The target was an ArsR family transcriptional regulator from Actinomycetota.

Target sequence: MSKEGFKALADPTRRRMLELLRDGSMTAGEIAAHFDMTKPSISHHLGKLKAAGLIEDERRGQQIIYTLNMTVMQSLMRWFYSFSDATDSEGSHDPRS

Starting nanobody, numbered sequentially along the chain: EVQLVESGGRLVRTGGSLRLSCAASGFVDSIAIMGWFRQAPGKEREVVAAIMLVIGWTWHADFVKGRFTISRDNAKNTVYLQMNSLKPEDTAVYYCAALAVLSEDMDEFLGYWGQGTQVTVSS

Predicted starting complex, target first:
């Protein structure tokens, strides 16, 4: 689940969508205005972010409002702290040989 | 891959200020989180501050109590640590670290460390 959140961040379009949402919620149309792509492509990316738990949606009348999921974002930061126990050779072998 | 280069560590007096920089190169678009750790001689390495590069969300350790501020440049390949009101206990080697996701197919996160930059705070 938290791994799926990080996997969704591999795509630059989805990363930019998250950046747009940092200042508050947005409709799909408001998000789409920042990209040169079709509505189905926008919906595809938003769907992946939602499936990963990085954003939430809420229906408000005929519109869908998207918001960052700050609980999931906090969980991603906790994974970063897991490297505090690494020595200084994270990318190298340490096989005890 | 990702390479991290710290700079800016030097000797400063108590109460002084210093800004550290960490420049990332390589697959920088894959970096999700960057941050700063420090390690004083004979002590455990500890996290100082972190930032989610994409959204700019930041976290700071309690022991820096608003004295230190992490930030990023517009290109999101350099992070900074502004260090104010420095104390002798802030003396340490400061390490930049990054957590990257290279593709959706990967099951693991890749961690990267810089070589460290020495900060020394004199009385």
């Amino acid at each position: 689940m938290s791994k799926e959140g990080f996997k969704a961040l591999a795509d630059p379009t989805r990363r930019r969508m998250l950046e747009l949402l940092r200042d508050g919620s947005m409709t799909a149309g408001e998000i789409a205005a920042h990209f040169d792509m079709t509505k189905p492509s926008i919906s595809h990316h938003l769907g992946k972010l939602k499936a990963a738990g990085l954003i939430e949606d809420e229906r408000r009348g005929q519109q869908i409002i998207y918001t960052l999921n700050m609980t999931v974002m906090q969980s991603l930061m906790r994974w970063f702290y897991s490297f505090s126990d690494a020595t200084d050779s994270e990318g190298s072998h340490d096989p005890r040989s | 891959e990702v390479q991290l280069v710290e700079s800016g560590g030097r000797l400063v007096r108590t109460g002084g200020s210093l800004r550290l920089s960490c420049a990332a190169s390589g697959f920088v678009d894959s970096i999700a989180i960057m941050g700063w750790f420090r390690q004083a001689p004979g002590k455990e390495r500890e996290v100082v501050a972190a930032i989610m590069l994409v959204i700019g969300w930041t976290w700071h350790a309690d022991f820096v109590k608003g004295r230190f501020t992490i930030s990023r440049d517009n290109a999101k390949n350099t992070v900074y640590l502004q260090m104010n009101s420095l104390k002798p206990e802030d003396t340490a080697v400061y390490y930049c670290a990054a957590l990257a996701v290279l593709s959706e197919d990967m099951d693991e996160f890749l961690g990267y460390w810089g070589q460290g930059t020495q900060v020394t705070v004199s009385s």

The structures here were computed rather than measured, so every effect on binding is a prediction.

## Variant 1: I33W/M106R/F109I

In the starting nanobody, the first parent, I33 of CDR1 lay against target F6, L76, M77 and F80. In CDR3, M106 grazed target K7, and F109 rested on target K3, F6 and W79. With all three changed, predicted affinity held about level, and the parent was kept.

W33 and I109 had the same partners as their predecessors, while R106 found no lasting contact. Both hydrophobic sites seemed to tolerate a different side-chain size.

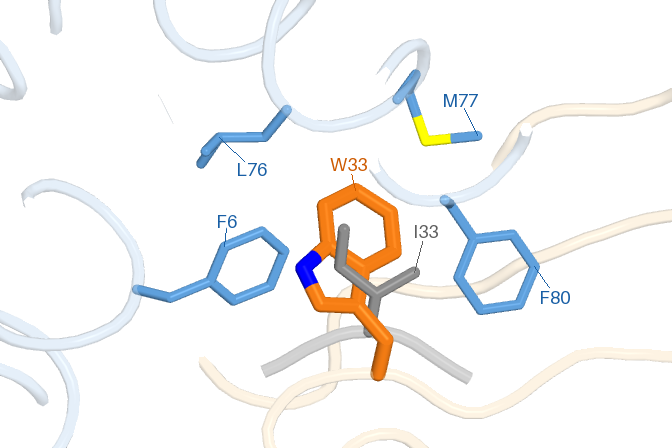
I33W beside target F6, L76, M77 and F80, with the old side chain gray, the new one orange and target residues blue. Only one of the repeated predictions is pictured each time, with dashes for its possible hydrogen bonds; the description keeps to bonds found in a majority of the models.

## Variant 2: M52E/A97F/V101D

M52 of CDR2 touched target M73, L76 and M77, while A97 and V101 of CDR3 met target F80 and F6, respectively. The variant was a poorer predicted binder and was dropped.

It could not be placed reliably on the target. Two carboxylates at hydrophobic contacts were plausibly costly, though the bulk of F97 may also have mattered.

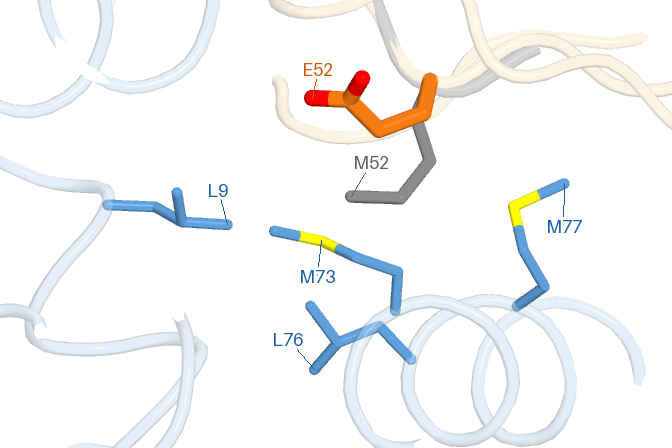
M52E laid onto the parent's pose, with target L9, M73, L76 and M77.

## Variant 3: I33N

Binder I33, which contacted target F6, L76, M77 and F80, was changed alone. Predicted affinity fell, so isoleucine stayed.

No dependable pose emerged. Asparagine is close to isoleucine in size, but its amide needs hydrogen-bond partners that these target side chains could hardly supply. Polarity was the likely problem.

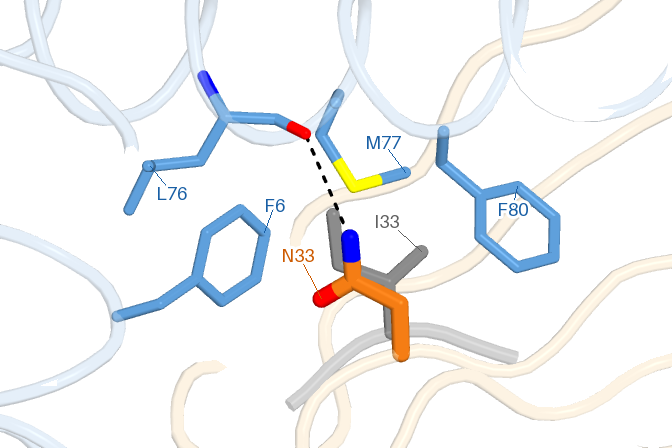
I33N among target F6, L76, M77 and F80.

## Variant 4: D29Y/M34F/E104Q/M106D

E104 of CDR3 formed salt bridges with target R14 and K48. D29 and M34 of CDR1 only brushed target R15 and F80, respectively, as binder M106 did target K7. The modelled interaction got weaker, and none of the changes was kept.

The pose was uncertain. Glutamine lacks the charge for those salt bridges, which offered one explanation, but the other changes could have contributed.

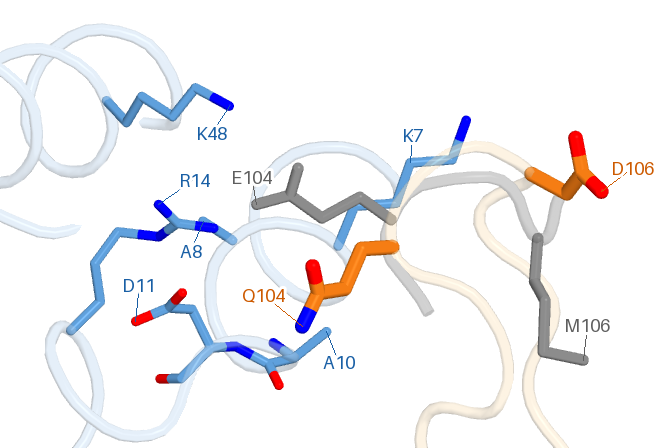
E104Q/M106D superimposed on the parent's pose, near target K7, D11, R14 and K48.

## Variant 5: D29G/M34Y/D107G

D107 of CDR3 made a backbone hydrogen bond with target K3 and a salt bridge with target K7. Binder D29 and M34 had marginal contacts with target R15 and F80. This combination was predicted to bind more weakly and was set aside.

Its contacts could not be assigned. Glycine at 107 removed a charge, and the two new glycines may have loosened their loops.

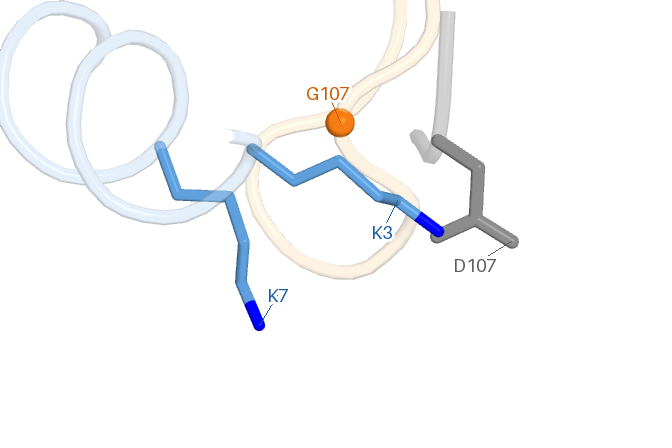
D107G with target K3 and K7.

## Variant 6: V101K

Lysine replaced binder V101, which sat against target F6. The result was a poorer predicted binder, and valine was retained.

There was no trustworthy pose to inspect, but a long, charged side chain probably suited this nonpolar spot badly. The earlier variant containing V101D was consistent with that reading.

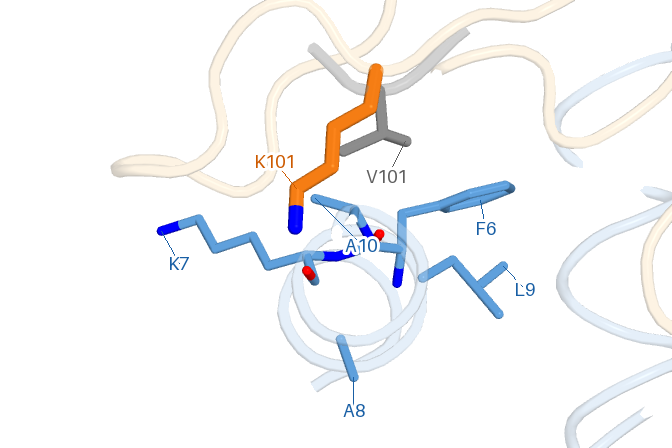
V101K laid onto the parent's pose, beside target F6, K7 and A10.

## Variant 7: D107E

This change lengthened binder D107, the partner of target K3 and K7, by one methylene group. Predicted affinity was essentially unchanged, and the parent stood.

E107 kept the backbone hydrogen bond but lost the salt bridge to target K7, while binder V101 gained contact with target A10. That salt bridge appeared dispensable, or at least easily offset.

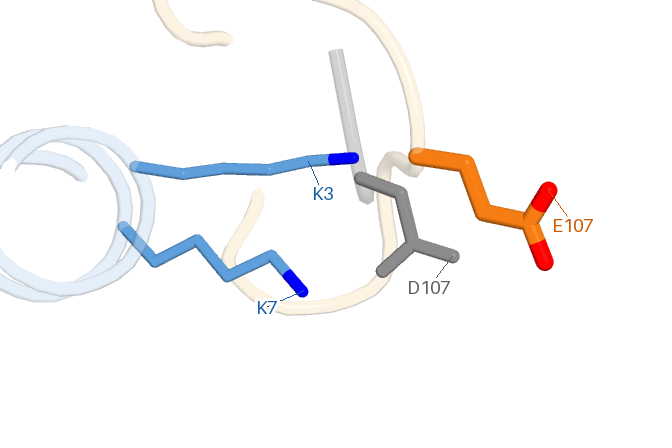
D107E next to target K3 and K7.

## Variant 8: M34Y/I55V/W57Y/S103L

In CDR2, I55 touched target L18 and M73, and W57 lay on target M70. Binder M34 and S103 skimmed target F80 and A10, respectively. The modelled interaction weakened, leaving the parent in place.

The variant had no well-defined pose. Smaller CDR2 side chains may have covered the hydrophobic surface less well, although M34Y had also appeared in an earlier, poorer predicted binder.

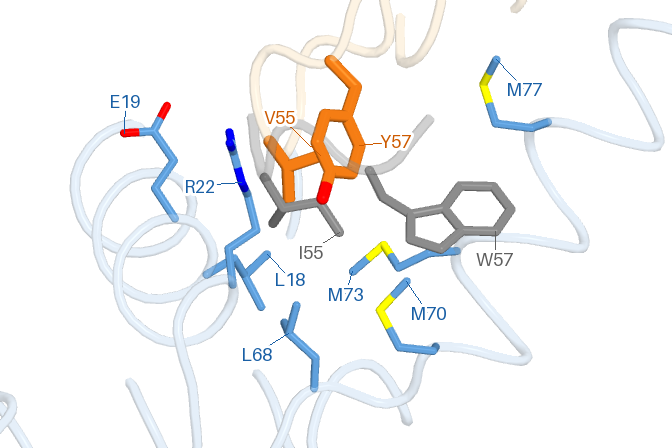
I55V/W57Y with target L18, R22, L68, M70 and M73.

## Variant 9: F109P

Proline replaced binder F109, whose ring lay against target K3, F6 and W79. Predicted affinity rose sharply, and this variant became the parent.

P109 still touched target F6 and W79, but both its contact and binder D107's hydrogen bond with target K3 disappeared. Binder V47 and L99 gained contacts with target F80 and W79, respectively, and binder W59 formed a hydrogen bond to target Y81. Proline restricts the backbone and may have shaped CDR3 so that the whole interface seated better. Isoleucine, tried here alongside other changes, had brought no such gain.

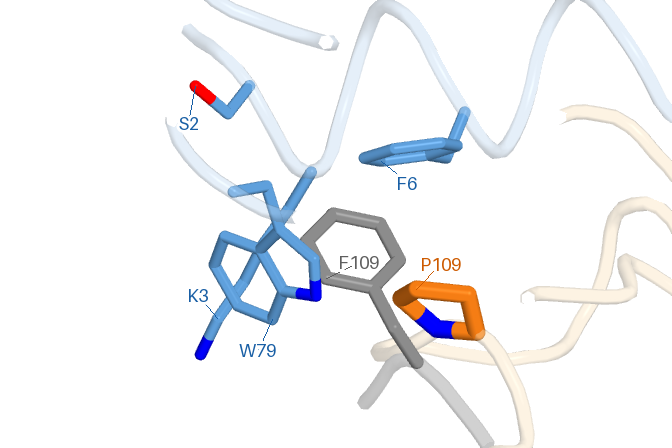
F109P with target S2, K3, F6 and W79.

## Variant 10: I55V/A98R/L99V/G111T

In the new parent, I55 contacted target L18, R22, L68 and M73, and L99 of CDR3 contacted target W79, F80 and F83. Binder A98 grazed target F80 and F83, and binder G111 grazed the latter. The variant was predicted to bind far more weakly and was discarded.

The nanobody shifted on the target. V55 retained only target L18, V99 traded target F83 for F6, and R98 had no stable partner. Binder E108 also came close to the like-charged target D94. Shortening two hydrophobic side chains probably eroded the packing, though neither change was tested alone.

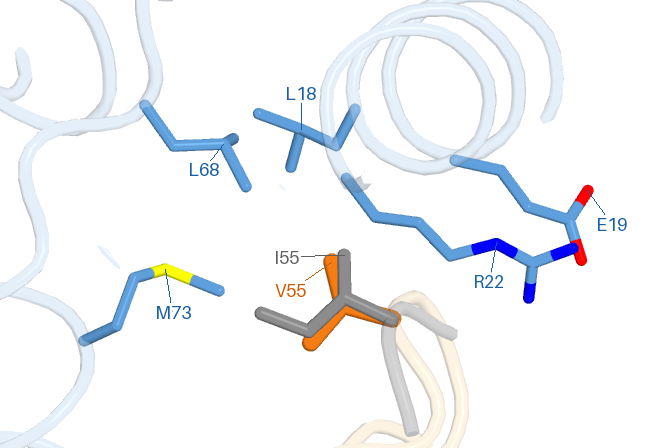
I55V with target L18, E19, R22, L68 and M73.

## Variant 11: V54Q/W59F/E104L/D107Y

In CDR2, V54 touched target R15 and E19, while W59 lay against target Y81 and hydrogen-bonded to it. Binder E104 paired with target R14 and K48, and binder D107 now only brushed target K3 and K7. Predicted affinity fell steeply, so the parent was kept.

No reliable pose was found. Phenylalanine cannot donate tryptophan's hydrogen bond, and leucine cannot form salt bridges, so several losses may have added up.

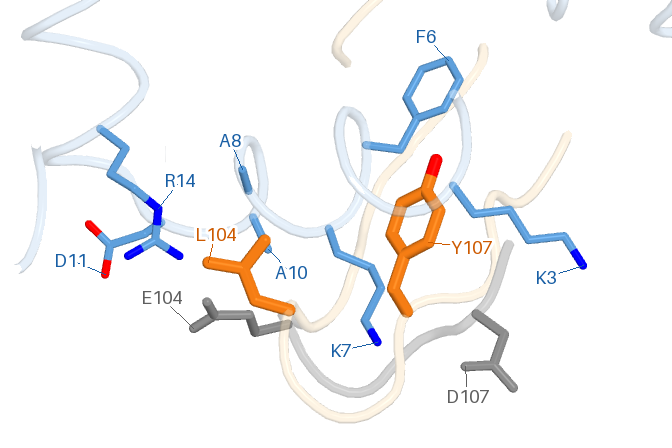
E104L/D107Y superimposed on the parent's pose, near target K3, K7, A10 and R14.

## Variant 12: I33F/W57L/M106S

Binder I33 sat among target F6, L76, M77 and F80, binder W57 covered target M70 and M73, and binder M106 grazed target K7. The modelled interaction got stronger, and all three changes were carried forward.

F33 kept the same partners, L57 additionally reached target Q74 and M77, and S106 remained peripheral. Binder M52 exchanged target L76 for L9, while framework residues F37 and V47 lost contact with target F80. Fuller packing at 33 or a better-fitting shape at 57 could have explained the gain.

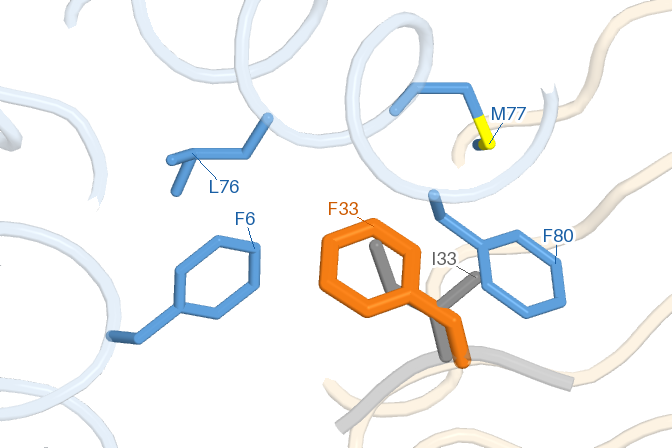
I33F among target F6, L76, M77 and F80.

## Variant 13: M52L

Binder M52, now resting on target L9 and M73, was changed to leucine. This gave a poorer predicted binder, and the parent remained.

L52 made only glancing contact with target L9, M73 and M77. Branched leucine probably lacked methionine's reach, and new contacts elsewhere with target F80 and F83 apparently did not compensate.

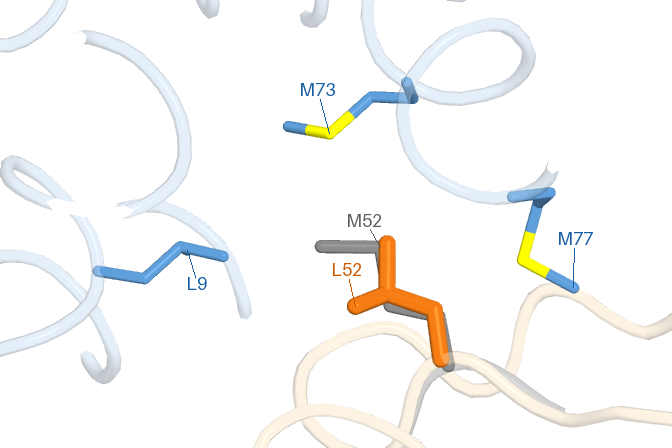
M52L with target L9, M73 and M77.

## Variant 14: G35M

G35 of CDR1, which lay just within reach of target F80, became methionine. The modelled interaction became much weaker, so glycine stayed.

The pose moved, with M35 against target Y81. Binder M52 swapped target L9 for L76, and binder L99 lost target W79. Glycine had probably left room for target F80 that a long side chain took away.

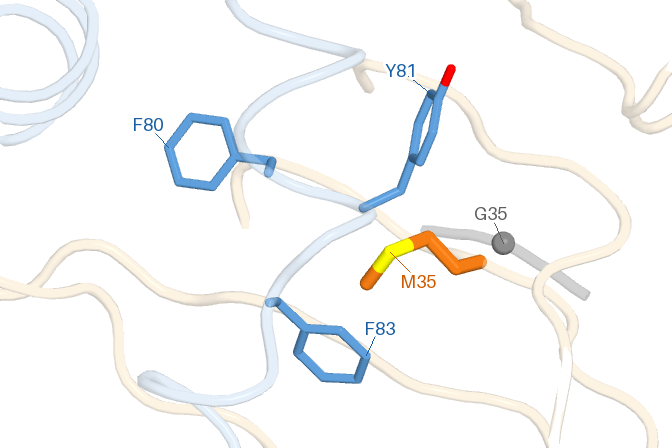
G35M with target F80, Y81 and F83.

## Variant 15: V101P/E108R/G111S

In CDR3, V101 touched target F6 and A10, whereas E108 and G111 had no persistent target partners. Predicted affinity hardly moved, and the changes were not adopted.

P101 preserved both contacts, and R108 and S111 stayed unengaged. Framework R45 gained a salt bridge with target D94, and framework Y95 met target P95, without evident net benefit. A compact nonpolar residue seemed sufficient at 101.

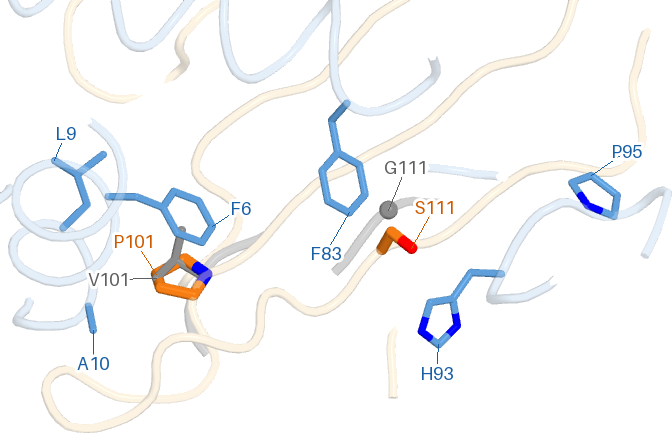
V101P/G111S with target F6, A10, F83 and P95.

## Variant 16: M52L/G56D/A97V/S106M

In CDR2, M52 contacted target L9 and M73, and G56 had no regular partner. Binder A97 and S106 lightly touched target F80 and K7, respectively. The variant was predicted to bind more tightly and replaced the parent.

D56 formed a salt bridge with target R22, and V97 nestled against target F80 and F83. L52 and M106 made only slight contacts. Framework F37 and V47 regained target F80, binder F33 traded target F6 for W79, and binder W59 lost its hydrogen bond. Since M52L alone had lowered predicted affinity, the new charge pair and fuller packing at 97 were the likelier contributors, though neither was isolated.

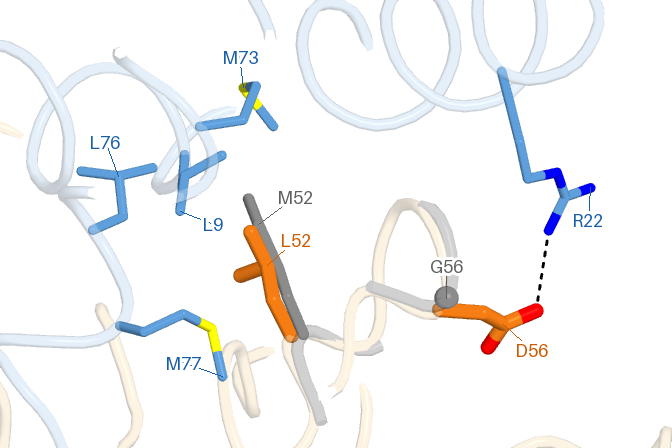
M52L/G56D with target L9, R22, M73, L76 and M77.

## What the predictions favored

Variant 16 was the best design overall and a far better predicted binder than the start, from which it differed by I33F/M52L/G56D/W57L/A97V/F109P.

Final sequence: EVQLVESGGRLVRTGGSLRLSCAASGFVDSIAFMGWFRQAPGKEREVVAAILLVIDLTWHADFVKGRFTISRDNAKNTVYLQMNSLKPEDTAVYYCVALAVLSEDMDEPLGYWGQGTQVTVSS

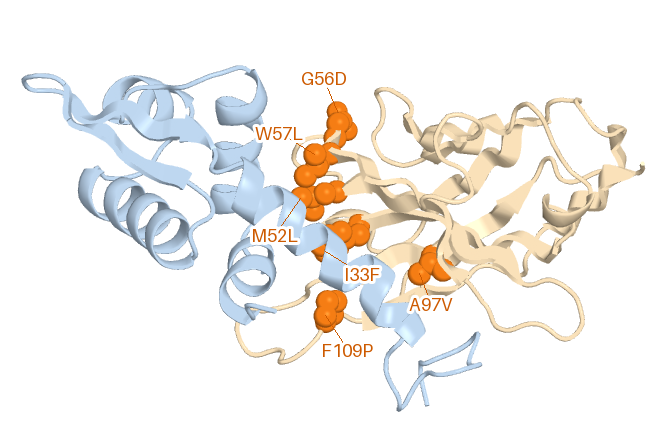
The whole final complex, with the target pale blue, the binder pale orange and side chains that differ from the start as orange spheres.

The predictions favored broad hydrophobic coverage of the target's helices. Binder F33, V97 and L99, with framework F37, V47 and W113, covered the largely aromatic target surface from L76 to F83. Binder I55, L57 and W59 extended that coverage to target L18, M70, M73 and Y81. Against target F6, compact nonpolar residues were preferred: valine or proline at binder 101, and proline at 109, the only change that raised predicted affinity when tested alone. Methionine outperformed leucine at binder 52 in the direct comparison, although the final design carried leucine.

Acidic side chains fitted where they met target bases, with binder E104 facing target R14 and K48 and binder D56 facing target R22, though the evidence for both came from combined changes. The predictions argued most directly against a polar residue at binder 33, a charge at 101 and a long side chain in place of G35. Less certainly, they also disfavored a charge at binder 52, aromatic residues at 34, shortening I55 or L99, and neutralizing E104.